# Reviewing a nanobody against Gem-associated protein 7

Target, Gem-associated protein 7 from Spizellomyces (possibly a single domain): MDITADLRGKLREQSLRFWLGITDRTPEASLHLYDRNVVTGKLRGTDSTAELFNIRDLKTPVGIYPEAQVRSGDVRYLTIEL

Starting binder, a 124-residue nanobody: QVQLQESGGGLEQAGDSLRLSCAASGLTSSNYAMGWFRQAPGKEREFVAYISGGGSIMYYTNSVKGRFTISRDNAKNTVYLQMNSLKPEDTAVYYCARSRGRFGLDDDSYYYYWGQGTQVTVSS

Predicted complex (target, then binder):
Amino acid sequence: MDITADLRGKLREQSLRFWLGITDRTPEASLHLYDRNVVTGKLRGTDSTAELFNIRDLKTPVGIYPEAQVRSGDVRYLTIEL
Amino acid sequence: QVQLQESGGGLEQAGDSLRLSCAASGLTSSNYAMGWFRQAPGKEREFVAYISGGGSIMYYTNSVKGRFTISRDNAKNTVYLQMNSLKPEDTAVYYCARSRGRFGLDDDSYYYYWGQGTQVTVSS
Repeated sequence: MDITADLRGKLREQSLRFWLGITDRTPEASLHLYDRNVVTGKLRGTDSTAELFNIRDLKTPVGIYPEAQVRSGDVRYLTIEL
Repeated sequence: QVQLQESGGGLEQAGDSLRLSCAASGLTSSNYAMGWFRQAPGKEREFVAYISGGGSIMYYTNSVKGRFTISRDNAKNTVYLQMNSLKPEDTAVYYCARSRGRFGLDDDSYYYYWGQGTQVTVSS
């Protein structure tokens, strides 16, 4: 048995369950960007390559974007209110 | 003074792709939000796409989501609009605009530097 393949399958299932929960609940999140900006909104999910976060009602200093994309590589960390 | 010059417009058929460029000259625009707007004949100018200063945040009007992608190359002081799956409804003069800060909105009042526009025509 290839233990590495089994571990990858378990990690993939855990990732899918997490994002299905996020898609269903759209929890409030704070995204801490590398340029020291913090933006907040309802986390809806990510794209298939995990390069973008989809955020509903993204709050910025100048206003709210009903649906915005944030480049995941520019997010230092995020916090999710569950 | 900031000068914006759009390029890449042309005549395309429905389903085709086209890439617009917006080159900024004068001051460096990398820390400023940039937007694309368009105006079809007889209609008001409408928002198309937005990219924040630095390029981290993108926002699109609903009619172009999934078809258009905004990006920027700060080394070239240039913003791009990749337009895929073109439709006749996309026919318009496309304008590039720069805001006064790192963030902007989907309202043209947030942008005070504007290019001259580039014509995109999509035939069915």

Residues are numbered sequentially along each chain, without an antibody numbering scheme. All structures were modelled, and every binding outcome was a prediction from them rather than a measurement.

The site consisted mostly of target strands and loops. The binder's CDR2 paired backbone to backbone with target Q69 and R71, while CDR3 lay against target N37 and T60 to G63 and formed a salt bridge with D35. Both loops touched target Y65. Each replacement below was made in the binder, starting from the best design so far.

## Round 1: L105G

The L105G replacement was predicted to be neutral for affinity. In CDR3, leucine had rested against target V62, G63 and Y65, whereas glycine only grazed Y65. That packing appeared dispensable here, and the starting design was kept.

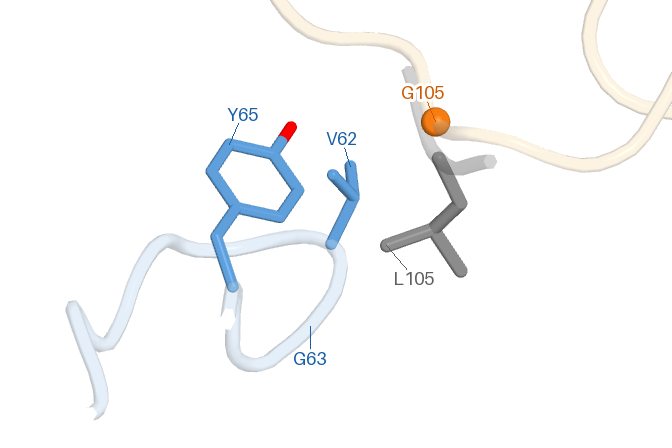
L105G beside target V62, G63 and Y65, with the old side chain in gray, the new in orange and target residues in blue. Here and below, any dashes link polar atoms that lie close in one sampled model; some don't hold up in repeat predictions, and the text doesn't count them.

## Round 2: R102Y

Predicted binding after R102Y remained comparable. This CDR3 position traded its salt bridge with target D35 for a hydrogen bond, plus packing against D35 and N37. Binder F103 gained contact with target V39, while binder L105 lost target G63 and Y65. Gains and losses may have cancelled, and arginine stayed.

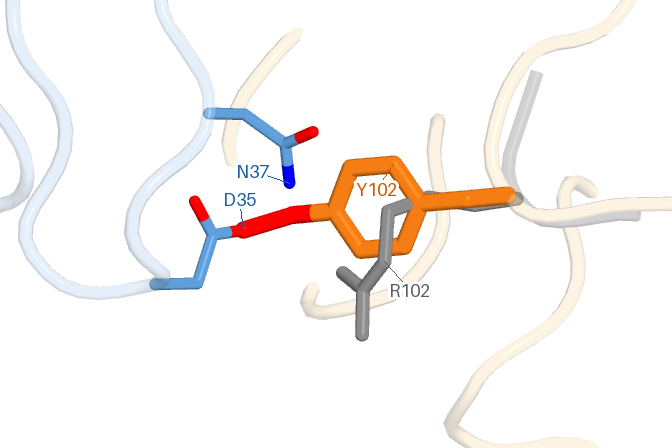
R102Y with target D35 and N37.

## Round 3: I57K/Y110F

With I57K/Y110F, the binder was expected to fall far behind the starting design. No reliable complex emerged. I57 in CDR2 had packed against target L58 and Y65, while Y110 in CDR3 had only brushed target V62. A charge in that hydrophobic CDR2 contact was the likelier problem, though neither replacement was tested alone.

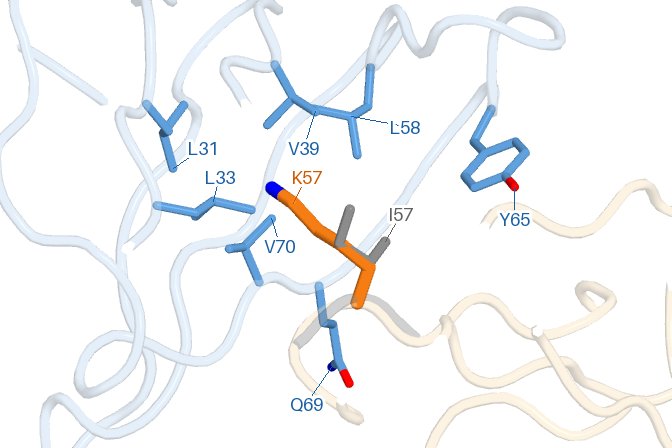
I57K overlaid on the earlier pose, near target V39, L58 and Y65.

## Round 4: F103Y/G104F

The F103Y/G104F change seemed to hurt predicted binding badly. The model could no longer place the binder with confidence. In CDR3, F103 had covered target N37, T60, P61 and V62, and G104 had made a backbone hydrogen bond to target Y65. Either the added hydroxyl or the bulky new ring could have disturbed this fit.

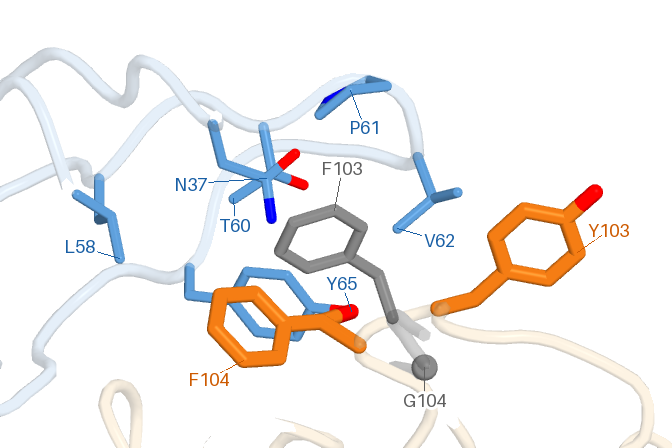
F103Y/G104F with target N37, T60, P61, V62 and Y65.

## Round 5: S56Q/R102Q

The S56Q/R102Q pair reduced predicted affinity. In CDR2, Q56 kept serine's backbone pairing with target R71 and packing on D74, and reached L33, but its hydrogen bond moved from D74 to D35. Q102 bonded to target N37 instead of forming the D35 salt bridge. The new neutral contacts apparently did not repay those lost, and the pair was dropped.

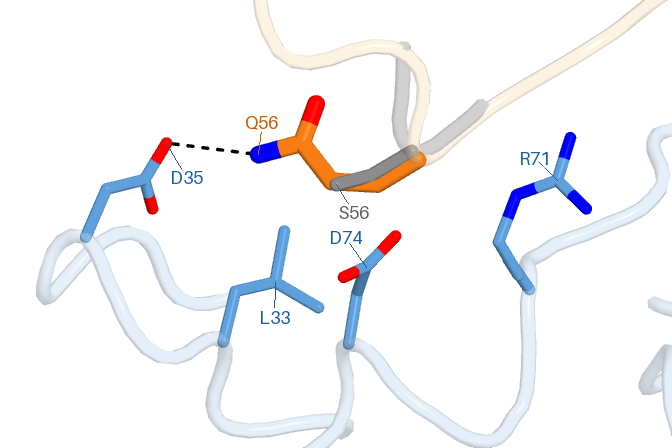
S56Q with target L33, D35, R71 and D74.

## Round 6: G104A/Y110S

Modelled binding improved after G104A/Y110S, and this became the best design so far. A104 preserved the backbone hydrogen bond to target Y65. S110 gave up tyrosine's faint touch on target V62, and binder L105 lost its packing on Y65. These contacts did not explain the gain. Alanine may have stiffened CDR3, but the two replacements were not separated.

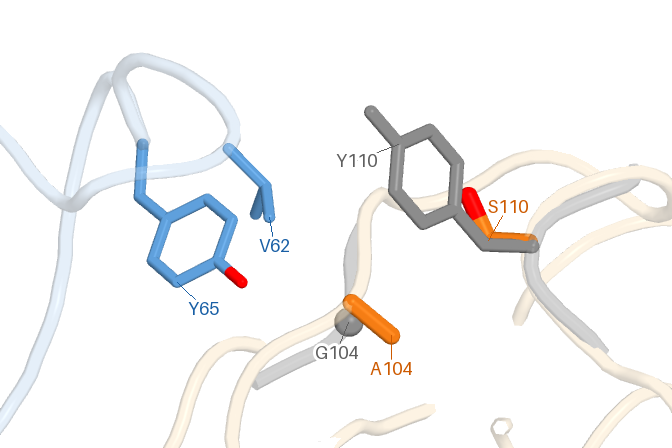
G104A/Y110S with target V62 and Y65.

## Round 7: A104T/L105M

With A104T/L105M, the binder was predicted to outbind the round 6 design, and both replacements were carried forward. T104 kept the backbone bond to target Y65. M105 retained leucine's packing on target V62 and G63 and regained Y65. Methionine's longer, flexible chain may have fitted better, although threonine could equally have contributed.

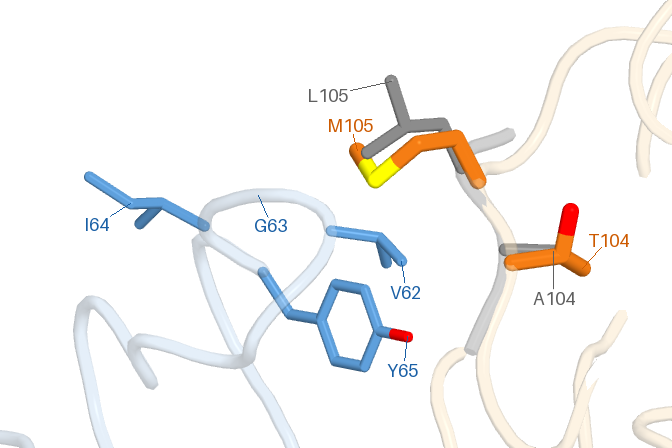
A104T/L105M with target V62, G63, I64 and Y65.

## Round 8: Y59L/R102G

The Y59L/R102G change appeared very damaging to predicted binding. The complex lost any well-defined arrangement. Y59 in CDR2 had lain against target Y65 and P66, and R102 had paired with target D35. An aromatic contact and a charge pair disappeared together, so the cost could not be divided between them.

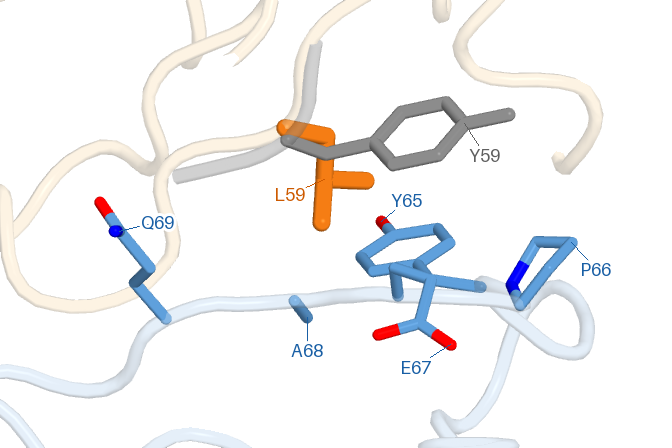
Y59L overlaid on the earlier pose, near target Y65, P66 and E67.

## Round 9: Y59K/F103L

The Y59K/F103L pair sharply reduced predicted affinity. No dependable binding position was found. Both replacements removed rings, one from target Y65 and P66, the other from target N37, P61 and V62. Flat aromatic faces often pack well against proline, which may have mattered at either position.

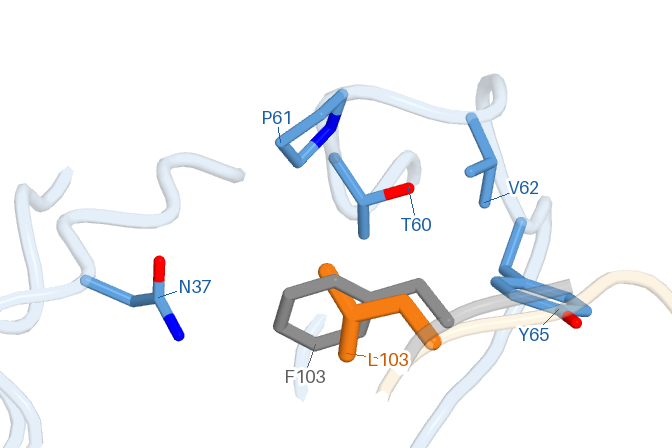
F103L with target N37, T60, P61, V62 and Y65.

## Round 10: M58Y/Y59K

Computed binding deteriorated severely after M58Y/Y59K. The binder's placement was again uncertain. M58 in CDR2 had packed on target Q69 and paired with its backbone. Tyrosine could in principle keep that pairing, so losing the Y59 ring from target Y65 and P66 was a plausible cause, though crowding at binder position 58 remained possible.

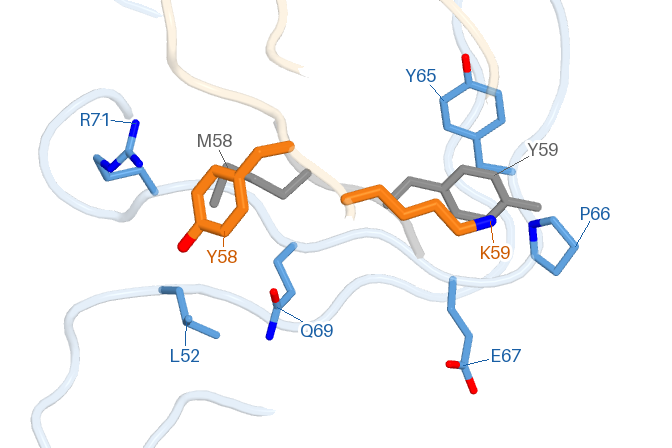
M58Y/Y59K with target Y65, P66, E67, Q69 and R71.

## Round 11: Y59R/F103I

Carrying Y59R/F103I, the binder was expected to trail the best design so far by a wide margin. R59 kept target Y65, exchanged P66 for A68 and bonded to the E67 backbone, while binder K65 gained a salt bridge with target E67. I103 touched target T60 and V62 but lost N37 and P61. The added polar contacts apparently could not make up for the two rings.

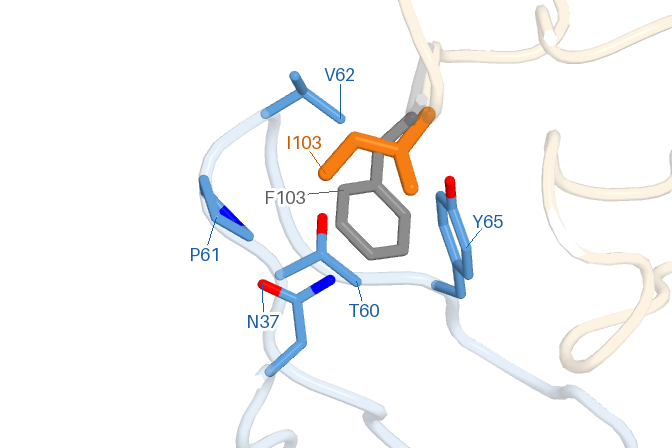
F103I with target N37, T60, P61, V62 and Y65.

## Round 12: R102Y

This time, the R102Y change seemed to hurt predicted binding greatly. The salt bridge to target D35 was removed, and no trustworthy complex remained. The same replacement had been neutral in round 2, before binder positions 104, 105 and 110 changed. The altered CDR3 may have been less able to accommodate tyrosine.

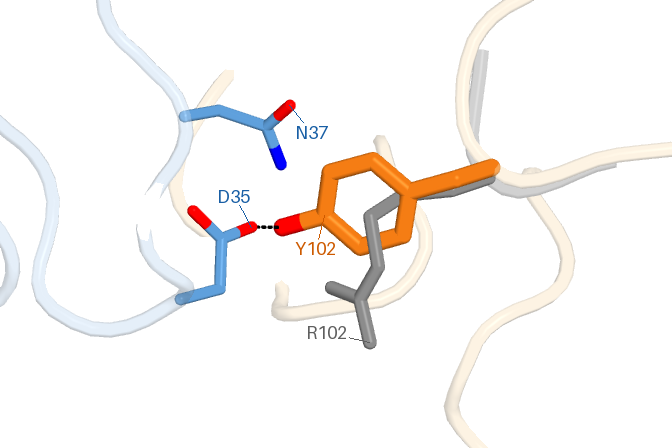
R102Y with target D35 and N37.

## Round 13: F103K

The F103K replacement greatly reduced predicted affinity. The model settled on no convincing placement. As a single replacement, it tied the loss to binder position 103. Lysine's charged, flexible chain was probably a poor substitute for a ring lying across target N37, P61 and V62.

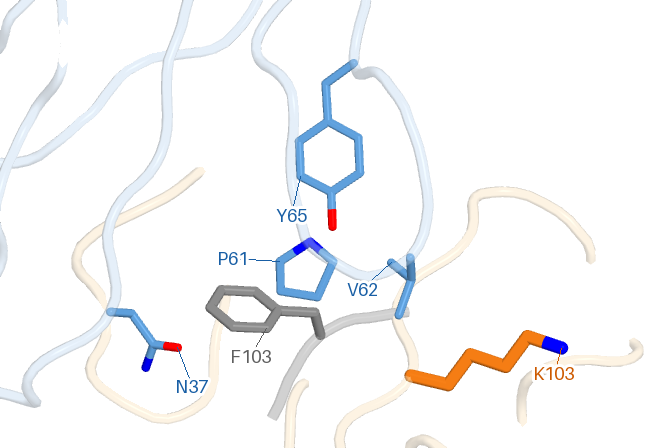
F103K overlaid on the earlier pose, near target N37, P61, V62 and Y65.

## Round 14: Y50L

Predicted binding improved after Y50L, giving a new best design so far. At this CDR2 position, leucine kept tyrosine's packing on target Y65 but gave up the hydrogen bond to it. Binder F103 also regained target T60. The bond was evidently dispensable, and a smaller nonpolar side chain may have let the loops settle more closely.

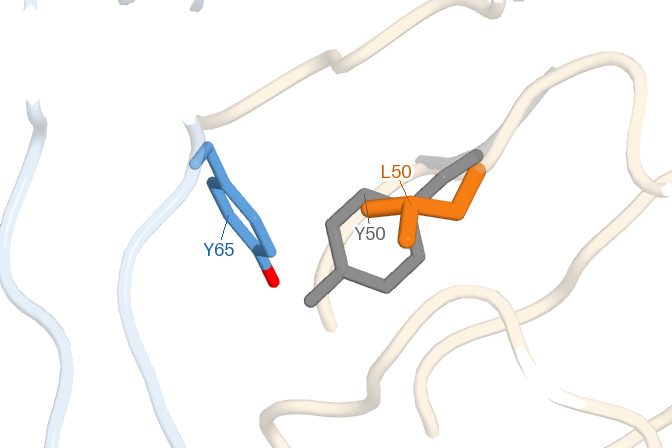
Y50L with target Y65.

## Round 15: S56K/R102Y

With S56K/R102Y, the binder was expected to rank far below the round 14 design. Its position on the target was unresolved. S56 had bonded to target D74 and the R71 backbone, and R102 to target D35. R102Y alone had been very costly in round 12, so this said little about lysine at binder position 56.

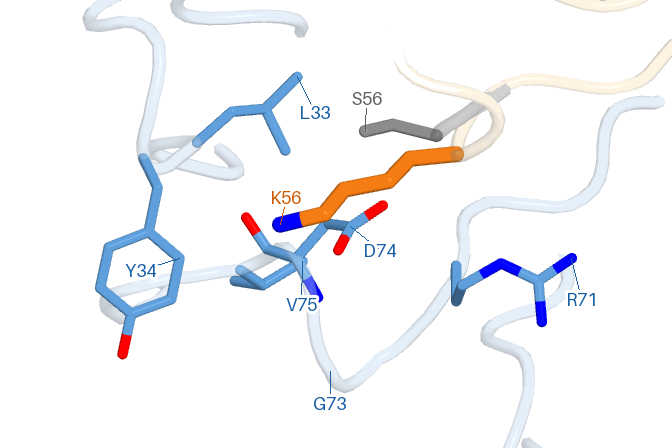
S56K overlaid on the earlier pose, near target L33, R71 and D74.

## Round 16: L50Y/S110Y

The L50Y/S110Y change seemed to hurt predicted binding considerably. Y50 restored the hydrogen bond to target Y65 alongside its packing, while neither residue at binder position 110 made lasting target contact. The result agreed with round 14 in favoring leucine, but the contacts did not explain so large a loss. An indirect effect of Y110 was possible.

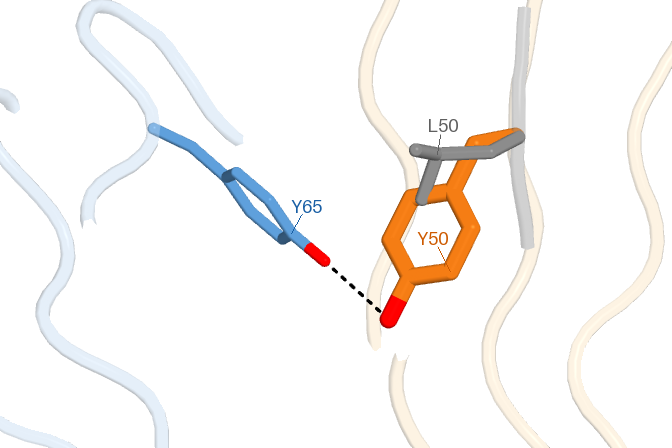
L50Y with target Y65.

## Round 17: Y59N/R102P

The Y59N/R102P pair reduced predicted affinity and was not kept. N59 still touched target Y65 and bonded to the E67 backbone, but lost tyrosine's packing on P66 and E67. P102 abandoned target D35 without finding another partner. Either loss could have been responsible, though the complex held together without the ring or the salt bridge.

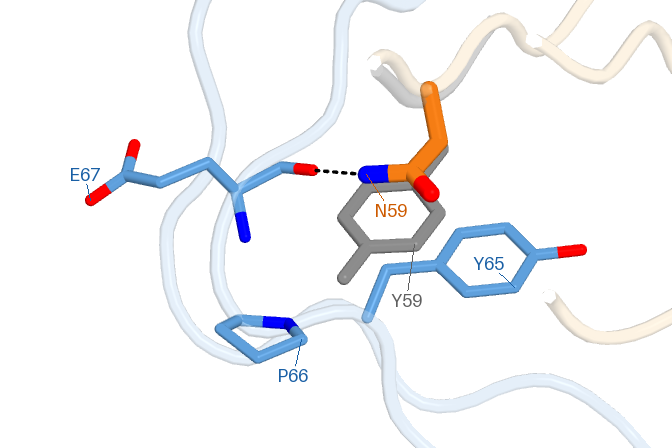
Y59N with target Y65, P66 and E67.

## Round 18: G55Q/F103D

Modelled binding deteriorated steeply after G55Q/F103D. In CDR2, Q55 only skimmed target R71 and D74, as glycine had. D103 retained just V62 of the four target residues that phenylalanine had covered, and binder I57 lost target V39. A short, charged side chain on this largely nonpolar patch was the likelier cause, though it was not isolated.

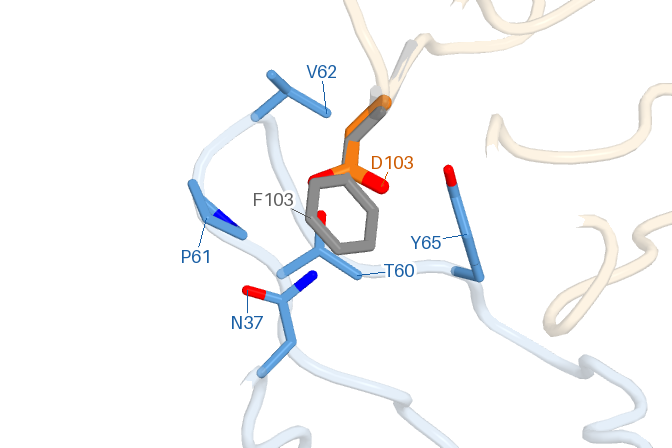
F103D with target N37, T60, P61, V62 and Y65.

## Round 19: L50Q

With L50Q, the binder was predicted to underperform the best design so far, and leucine stayed. Both side chains packed on target Y65, so the contacts alone did not distinguish them. Glutamine's amide may have been costly to bury, consistent with leucine also outperforming the larger, hydroxyl-bearing tyrosine.

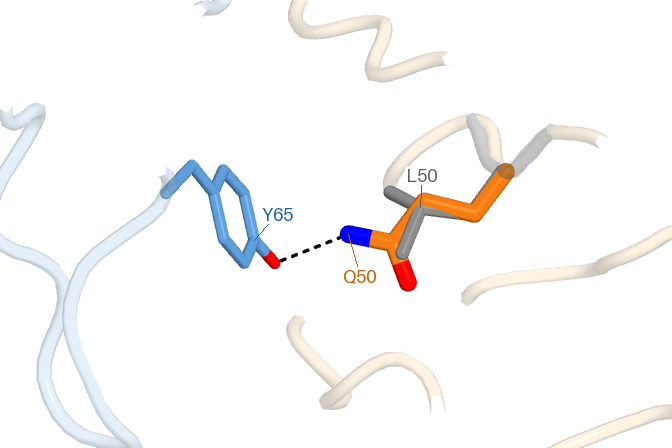
L50Q with target Y65.

## The resulting design

The overall best came from round 14 and carried Y50L/G104T/L105M/Y110S. Its interface was modelled with confidence, and it was predicted to bind far better than the starting design.

Final binder: QVQLQESGGGLEQAGDSLRLSCAASGLTSSNYAMGWFRQAPGKEREFVALISGGGSIMYYTNSVKGRFTISRDNAKNTVYLQMNSLKPEDTAVYYCARSRGRFTMDDDSSYYYWGQGTQVTVSS

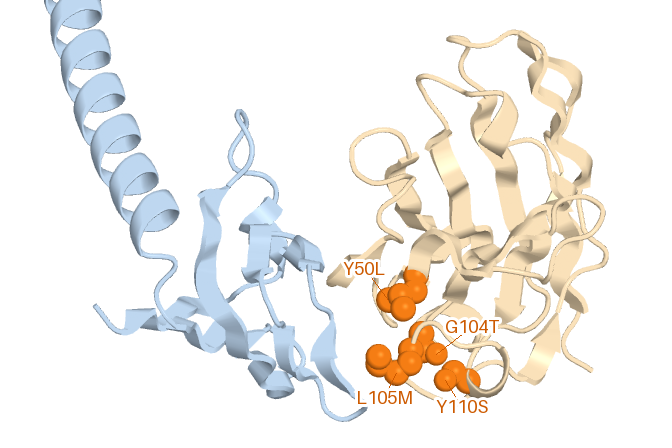
The whole final complex, with the target in pale blue, the binder in pale orange and side chains that differ from the start as orange spheres.

## What the predictions favor

The predictions favored surrounding target Y65 with nonpolar and aromatic side chains, here binder L50, I57, Y59 and M105. Leucine beat both tyrosine and glutamine at position 50. Binder F103 covered target N37 and T60 to V62, and every variant that replaced it or Y59 lost predicted affinity, although only F103K was tested alone.

The favored polar contacts were backbone pairing from binder S56 and M58 to target R71 and Q69, a hydrogen bond from S56 to target D74, and a salt bridge from R102 to target D35. Binder position 104 accepted glycine, alanine or threonine while keeping its backbone bond to target Y65. T104, M105 and S110 each arrived in a pair, leaving their individual value uncertain.

The predictions argued for avoiding charge at binder position 103 and, less certainly, charge at 57 or 59 and large rings at 104 or 110. They also cautioned against trading hydrophobic packing for extra hydrogen bonds, or assuming that a replacement tolerated in one CDR3 would suit another.